The target was a protein transporter with this sequence: MNTEDNQSQIEFTDPIVTQSIFLENTEPSKKEKEHGGNIKFQINAGNSDPTEQGQFIASTVMLTVSNMDDEEGNLVNESNNDPFLIRVTVQADFRWPSNTNADRQKAFLHINAPALLLSYARTHIAVVTEPTRFKAQHIPFIDFTEHNE

The starting binder was this nanobody, numbered sequentially along its chain: QVQLVETGGGLVQTGGSLRLSCKASGRLFILLDMGWFRQAPGKERDFVAKIFSAGNVATYADSVKGRFTISRDNASNMVYLLMNNLKPEDTAVYYCAAVKDSPNNSRSPSDYKYWGQGTQVTVSS

A model of the two together, with the target as the first chain:
């Protein structure tokens, strides 16, 4: 069930990039992947504490897309076999009506806002990678409903 | 690989202010979400504040909202906790903590991988 009232009452600032890192992985064996494999990205979202502003509630939401992470929690690129390393963070300030119920607010912060920011991150990644030897890179589809707890 | 050292603790009167500093070693500081925790005598380590790796996005425990401010300086690998209007119940050892790409609701000590040794804050009445 969709109502235009909730969608028409949500406002946000133009998203900005607050972190953009691109590095070639110069290990010889790793360059072979530039022609054959898909890069797996890790996507993480966060938000500031929601605050009241008159008849609105506001929060800053951010989304980071990166292949610089590994599953062991190490921060070094030796555990990554991809031909390049990338990390992009995008954020925007959002506000919505103060009478929004808690379930809709949770869905907005954990699903809708991150999905919006991902579209901007996807564009930024394509632009940054397009002039490189690896050509433009595109993030696959992401279903944020599986991260809603 | 990441070492955290806190400074700036001390004795302060109720209503006073302190600024804690945390110096992080390592070239990957800009990838880390940073947090402050505190532990009062006989109690478990409690969440105080978190700042994400970029964008000045931060969250706070309810007990400190409006009084404490977390910030970071990526050029110097520093994280700060400005504590205003201090109360005796703020007396604790304060710990700097770090993790890469923390969960949005990461308020548990188990969500953080790297820890400093702590700095004592004592608020006299």
């Amino acid at each position: 069930m969709n109502t235009e009232d909730n969608q028409s009452q949500i406002e946000f600032t133009d998203p900005i990039v607050t972190q953009s890192i691109f590095l070639e992985n110069t290990e010889p064996s790793k360059k072979e992947k530039e022609h054959g494999g898909n890069i797996k990205f890790q996507i993480n979202a966060g938000n500031s504490d929601p605050t009241e502003q008159g008849q609105f509630i506001a929060s800053t939401v951010m989304l980071t897309v990166s292949n610089m992470d590994d599953e062991e929690g190490n921060l070094v690129n030796e555990s990554n076999n991809d031909p390049f390393l990338i990390r992009v963070t995008v954020q925007a300030d959002f506000r919505w009506p103060s009478n929004t119920n808690a379930d809709r607010q949770k869905a907005f912060l954990h699903i809708n806002a991150p999905a919006l920011l991902l579209s901007y991150a996807r564009t930024h990644i394509a632009v940054v990678t397009e002039p490189t030897r690896f050509k433009a890179q595109h993030i696959p589809f992401i279903d944020f409903t599986e991260h809603n707890e | 690989q990441v070492q955290l050292v806190e400074t700036g603790g001390g004795l302060v009167q109720t209503g006073g202010s302190l600024r804690l500093s945390c110096k992080a070693s390592g070239r990957l500081f800009i990838l880390l979400d940073m947090g402050w925790f505190r532990q009062a005598p006989g109690k478990e380590r409690d969440f105080v504040a978190k700042i994400f790796s970029a964008g000045n996005v931060a969250t706070y425990a309810d007990s400190v909202k409006g009084r404490f401010t977390i910030s970071r300086d990526n050029a110097s690998n520093m994280v700060y906790l400005l504590m205003n209007n201090l109360k005796p119940e703020d007396t604790a050892v304060y710990y700097c903590a770090a993790v890469k790409d923390s969960p949005n609701n990461s308020r548990s000590p188990s969500d953080y991988k790297y820890w400093g040794q702590g700095t004592q804050v004592t608020v006299s009445s």

All structures and changes in binding described here came from computation, and none was measured.

The first candidate changed F to K at position 52 and G to Y at 55 in CDR2, and D to Y at 101 in CDR3. F52 had rested on the target's G46 and M62, the G55 backbone had hydrogen-bonded to target Q91, and D101 had formed a salt bridge with target R87. The candidate was far inferior by the score, with no reliable placement on the target. Putting a charge against methionine and tyrosines where small residues had sat could each have contributed.

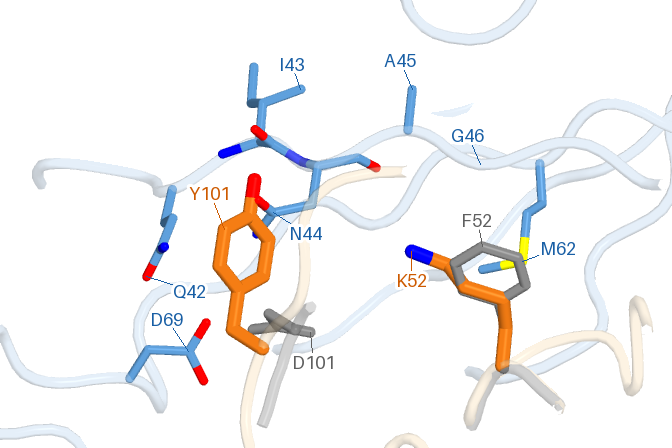
D to Y at 101 and F to K at 52, overlaid on the earlier pose near target N44, G46, M62 and D69, with old side chains gray, new ones orange and target residues blue. These views use one predicted model apiece and draw its polar contacts as dashes; the text counts only contacts that most of the models share.

Next came A to G at position 54, A to Y at 58 and R to N at 107. A54 had sat against the target's Q19 and T89, A58 had grazed its S48 and D49, and R107 had paired with that aspartate. This combination underperformed in silico. G54 only brushed Q19, Y58 added nothing, and N107 held no lasting contact, so the lost methyl group and salt bridge were both plausible costs.

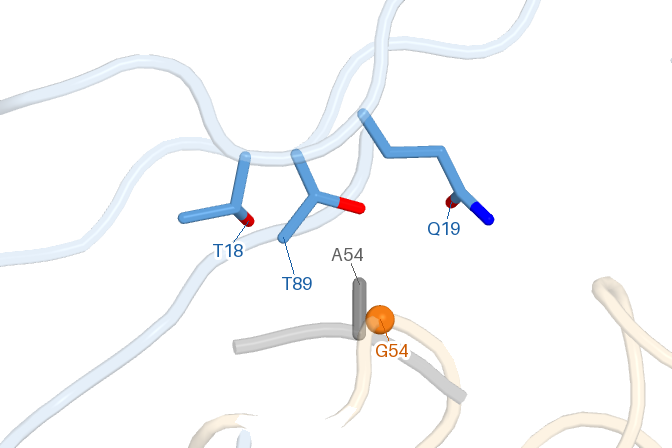
A to G at 54, beside target T18, Q19 and T89.

Another candidate combined G to H at position 55, A to Q at 58 and K to Y at 100. Positions 55 and 58 had lain by the target's Q91 and D49, while K100 had made a salt bridge with target D69 and hydrogen bonds to the backbone of target M68 and N74. The set was predicted to diminish binding. H55 lost Q91, and Q58 stayed peripheral. Y100 lay against D69 and target L75, and its backbone bonded to target R87, but this apparently did not repay the lost polar contacts.

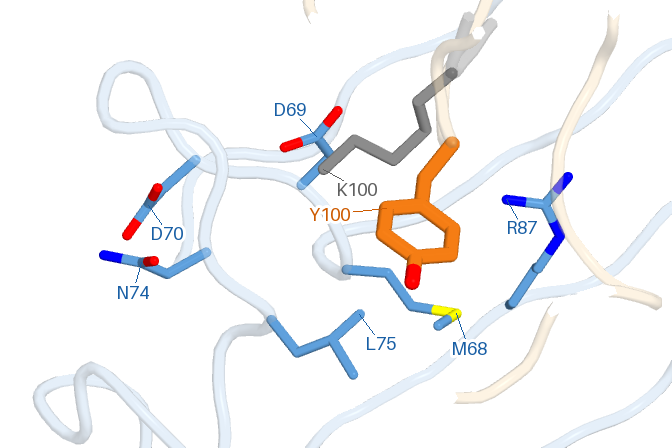
K to Y at 100, among target M68, D69, N74, L75 and R87.

G to Y at position 55 returned, now with T to K at 59 and N to L at 104. T59 had only skimmed the target's N47 and D49, whereas N104 had hydrogen-bonded to its N47 and H110. A much weaker binder was expected, and no dependable pose emerged. Leucine cannot make asparagine's side-chain hydrogen bonds, and the recurrence of Y55 suggested little room at that glycine.

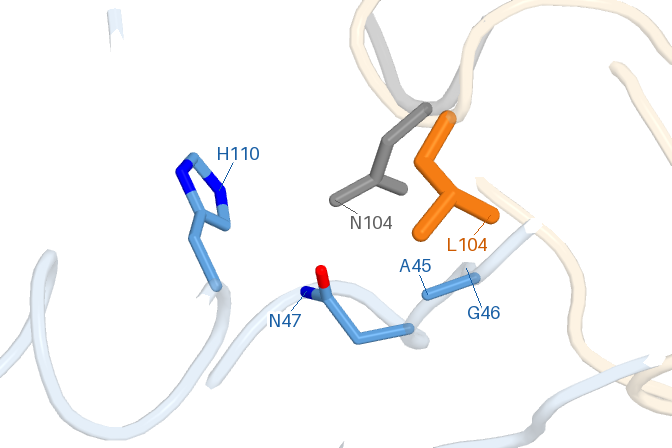
N to L at 104, overlaid on the earlier pose near target G46, N47 and H110.

Within CDR2, A to L at position 54 was combined with V to N at 57 and T to A at 59. A54 had touched the target's Q19 and T89, V57 had nestled among its N47, S48, T60 and M62, and T59 had been marginal. The prediction was that this would be very harmful. No convincing complex formed in the model, perhaps because leucine crowded a small site or asparagine suited the valine's partly nonpolar patch poorly.

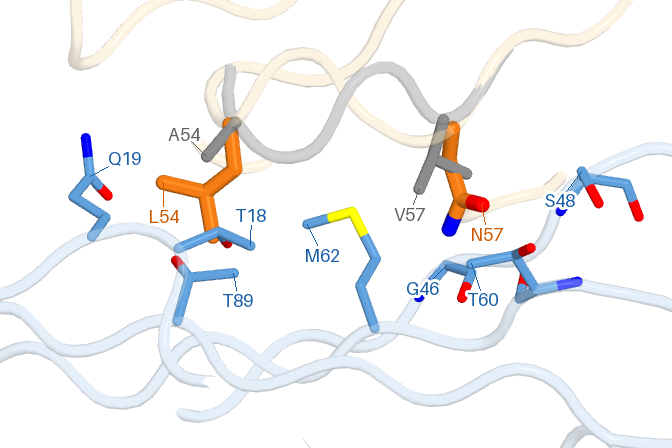
V to N at 57 and A to L at 54, overlaid on the earlier pose near target Q19, T60, M62 and T89.

V to N at position 57, by the target's T60 and M62, was then paired with K to S at 113, a CDR3 residue that had just reached target N74. The pair badly underperformed in silico, again without a settled pose. Since K113 had contributed little contact, the likelier cause was burying a polar amide in place of valine.

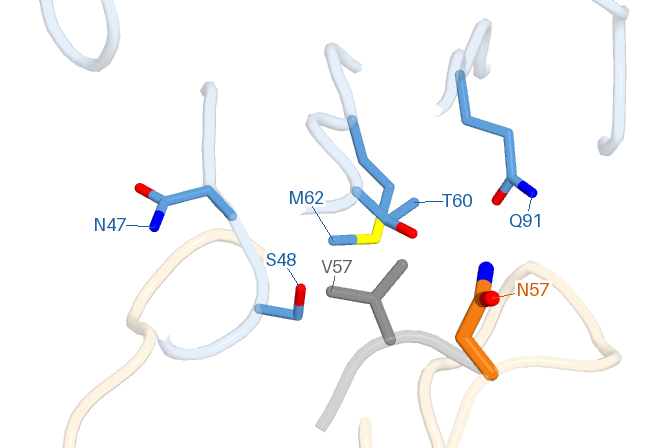
V to N at 57, with target N47, S48, T60 and M62.

The following candidate carried A to G at position 54, V to P at 57 and P to E at 109. The first two had contacted the target's strands, at T89 and M62 respectively, and P109 had no regular partner. By the score it was greatly inferior, and its placement was uncertain. G54 had allowed a pose before, so suspicion fell mainly on P57, which would constrain the backbone, though E109 could not be excluded.

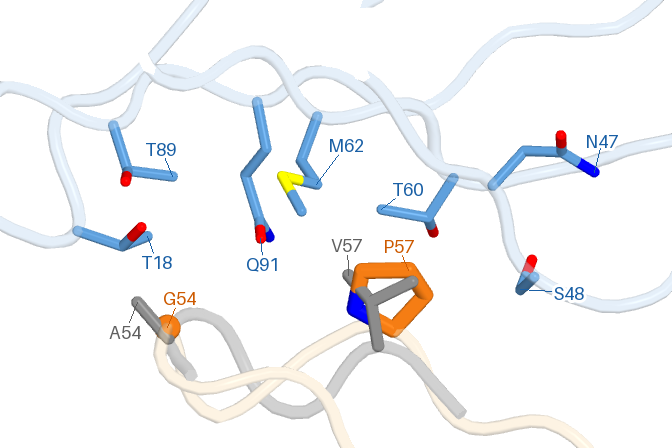
V to P at 57 and A to G at 54, near target T18, T60, M62 and T89.

Two neighbors in CDR3 changed together, K to T at position 100 and D to H at 101. K100 had paired with the target's D69, while D101 had touched target N44 and bridged to target R87, but also lay near the like charge of D69. This candidate was expected to be a stronger binder and became the baseline. T100 hydrogen-bonded to D69 and the backbone of target G73, and H101 to N44, D69 and the backbone of target E71. Relieved repulsion and a closer fit to this acidic loop probably outweighed the lost salt bridges.

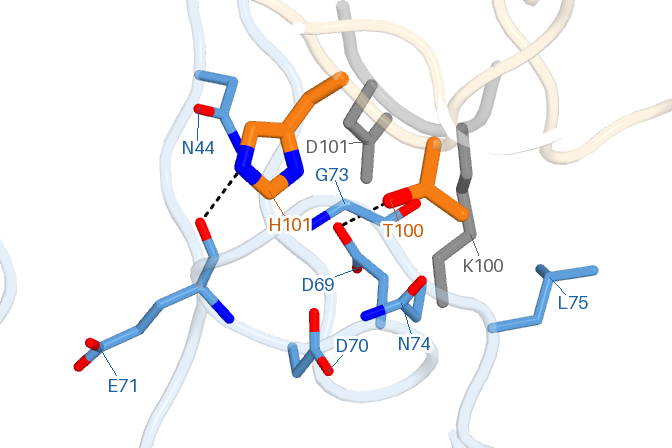
K to T at 100 and D to H at 101, against target N44, D69, E71, G73 and L75.

On that background came V to I at position 57, V to G at 99 and H to E at 101. V57 had lain on the target's T60 and M62, V99 on its G73, and H101 had bonded to its D69 and E71. These substitutions were predicted to be harmful. I57 kept valine's contacts and also reached target Q91, but G99 lost its contact and E101 barely met the loop. Returning a negative charge to that acidic neighborhood seemed the likeliest fault.

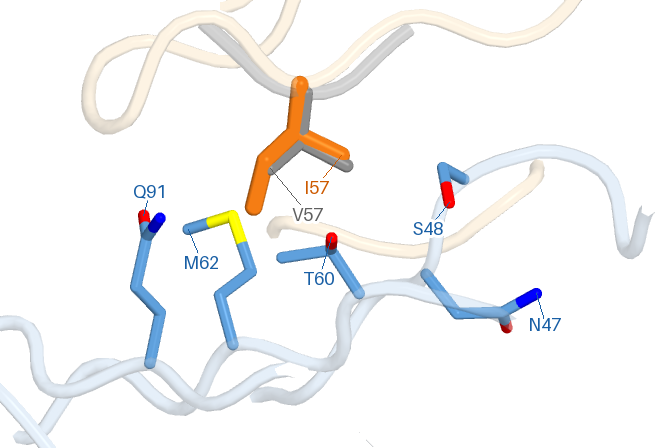
V to I at 57, among target S48, T60, M62 and Q91.

In CDR1, L to Y at position 28 and I to Y at 30 were joined by A to P at 54 in CDR2. L28 had touched the target's L75 and N77, I30 its Q19 and I21, and A54 its T18, Q19 and T89. The candidate outperformed the baseline in silico and replaced it. The new residues kept nearly the same partners, and binder T59 gained a hydrogen bond to target D49. The contacts did not clearly explain the gain, though broader aromatic surfaces or a proline-stiffened loop might have helped.

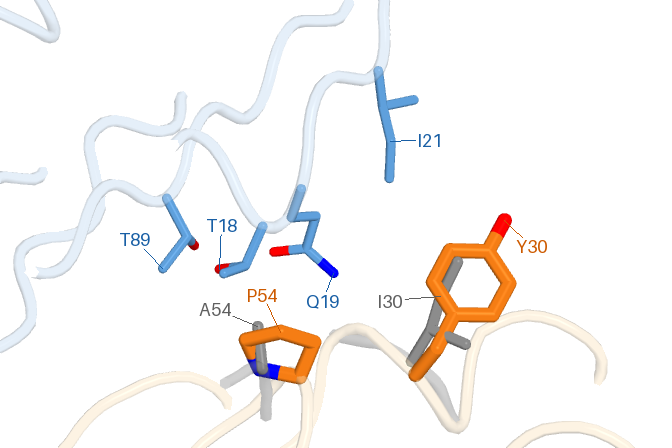
A to P at 54 and I to Y at 30, beside target T18, Q19, I21 and T89.

Y to A at position 30, S to R at 53 and T to I at 59 followed. Y30 had covered the target's I21, while S53 and T59 had hydrogen-bonded to its Q19 and D49 respectively. The result was inferior by the score. A30 kept a backbone bond to Q19 but left I21, and I59 could only lean on D49 and target S48. R53 found hydrogen bonds to target N44 and T64, yet sat near the positive target R87, so repulsion may have compounded the losses.

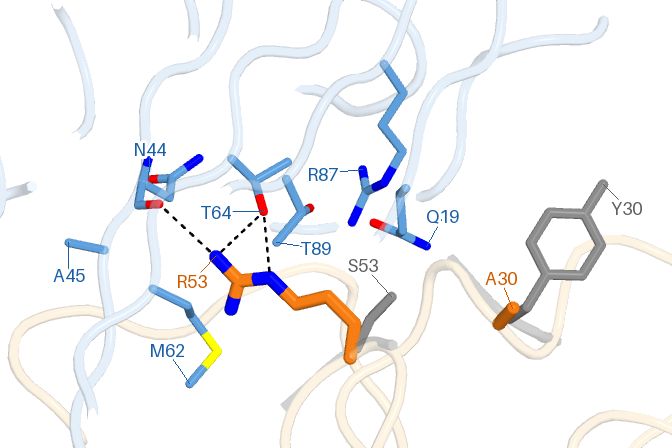
S to R at 53 and Y to A at 30, near target Q19, N44, T64 and R87.

The next substitutions were R to P at position 27, N to S at 104 and K to R at 113. R27 had made a salt bridge with the target's E78, N104 now only grazed the area around target G46, and K113 had bonded to the backbone of target E72. Together they were predicted to be harmless but no help, and the baseline stayed. R113 reproduced lysine's contacts and S104 remained marginal, while P27 gave up a salt bridge that seemed dispensable.

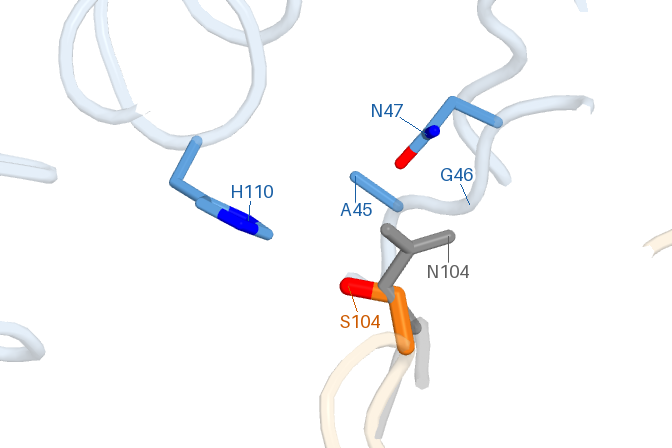
N to S at 104, near target A45, G46, N47 and H110.

One candidate spanned CDR1 and CDR3, with L to M at position 31, P to N at 103 and Y to W at 114. L31 had fitted against the target's M68, L75 and R87, P103 had hardly touched the target, and Y114 had bonded to the L75 backbone. The trio was predicted to boost binding and was carried forward. M31 kept leucine's partners and added target D69, W114 lay against L75, and N103 stayed peripheral. Better nonpolar packing around L75 was a reasonable explanation, although no substitution was tested alone.

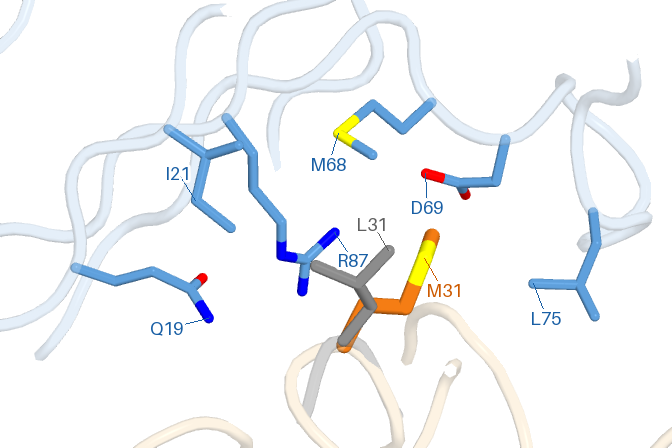
L to M at 31, among target M68, D69, L75 and R87.

Y to E at position 28 was tried with T to I at 59 and S to D at 102. Y28 had rested on the target's L75, T59 had bonded to its D49, and S102 had skirted its N44 and A45. This was expected to be a weaker binder. E28 and D102 kept the old partners, but I59 lost the hydrogen bond, and binder A58 lost its backbone bond to D49. New salt bridges from binder K65 and R107 to D49 apparently did not offset those losses or the added acid near an acidic loop.

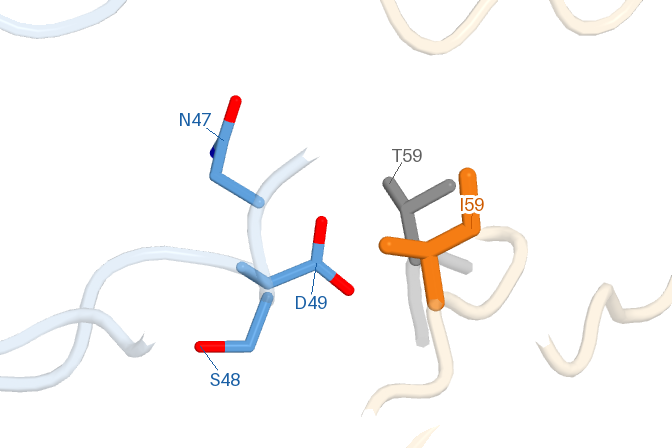
T to I at 59, beside target N47, S48 and D49.

Then came Y to M at position 30, T to W at 59 and N to Y at 104. Y30 had lain on the target's I21, T59 had bonded to its D49, and N104 to its N47 backbone. In silico this candidate underperformed by a wide margin. M30 lost I21, and W59 touched D49 without a hydrogen bond. Y104 spread across target A45, G46, N47 and H110, but the extra contact presumably could not make up for lost interactions or the strain of bulky rings.

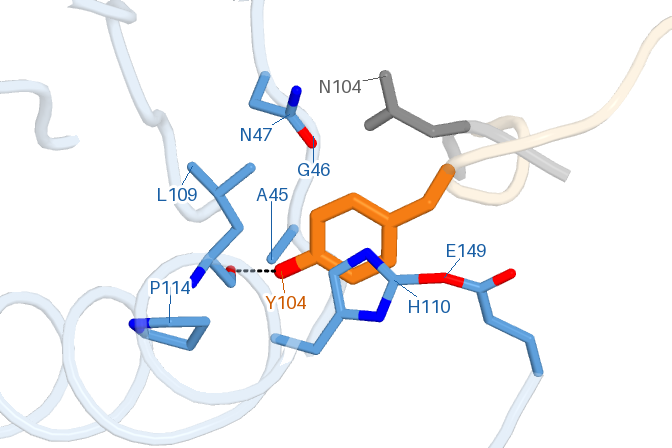
N to Y at 104, against target A45, G46, N47, L109 and H110.

Y to R at position 28 was combined with A to G at 58. Y28 had contacted the target's L75, and A58 had shared a backbone hydrogen bond with target D49. The pair was level with the baseline by the score and was not kept. R28 retained L75, reached target M68 and formed a salt bridge with target E78, while G58 lost its bond. The effects may have canceled, or both may have been small.

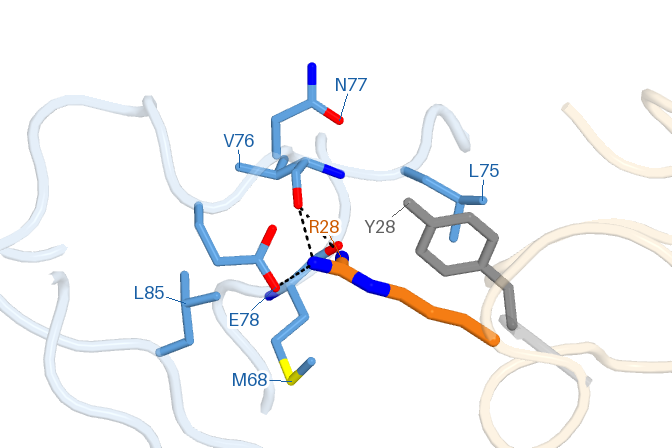
Y to R at 28, near target M68, L75, V76 and E78.

The best design overall carried Y28, Y30, M31, P54, T100, H101, N103 and W114. It was far superior to the start by the score and had a confidently modelled interface, with this sequence: QVQLVETGGGLVQTGGSLRLSCKASGRYFYMLDMGWFRQAPGKERDFVAKIFSPGNVATYADSVKGRFTISRDNASNMVYLLMNNLKPEDTAVYYCAAVTHSNNNSRSPSDYKWWGQGTQVTVSS

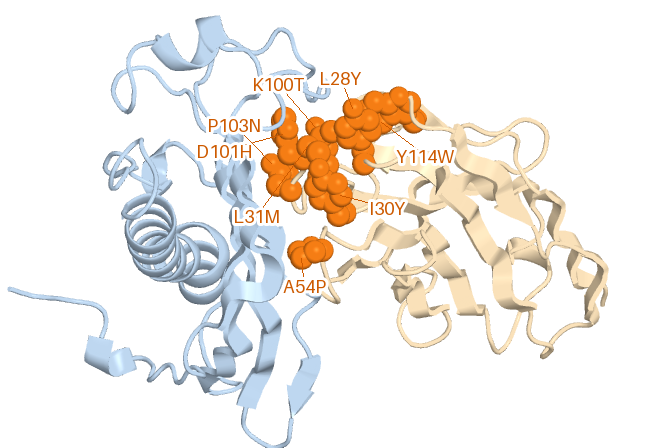
The whole final complex, with the target pale blue, the binder pale orange and side chains differing from the start as orange spheres.

For the target's acidic loop around D69 and E71, the predictions favored uncharged hydrogen-bonding side chains, T100 and H101, with nonpolar surface from binder Y28, M31 and W114 around target L75. On the strands, they favored an aromatic Y30 over target I21, a compact P54 by target T89, and the original hydrophobic F52 and V57 on target M62. Target D49 was best met by a small hydroxyl at binder position 59 and the neighboring backbone.

The predictions argued against an acid at binder position 101, arginine at 53 near target R87, asparagine or proline at 57, bulky residues at 55, and large hydrophobic ones at 59 or 104. Because substitutions always came in groups, these preferences remained inferences about each position.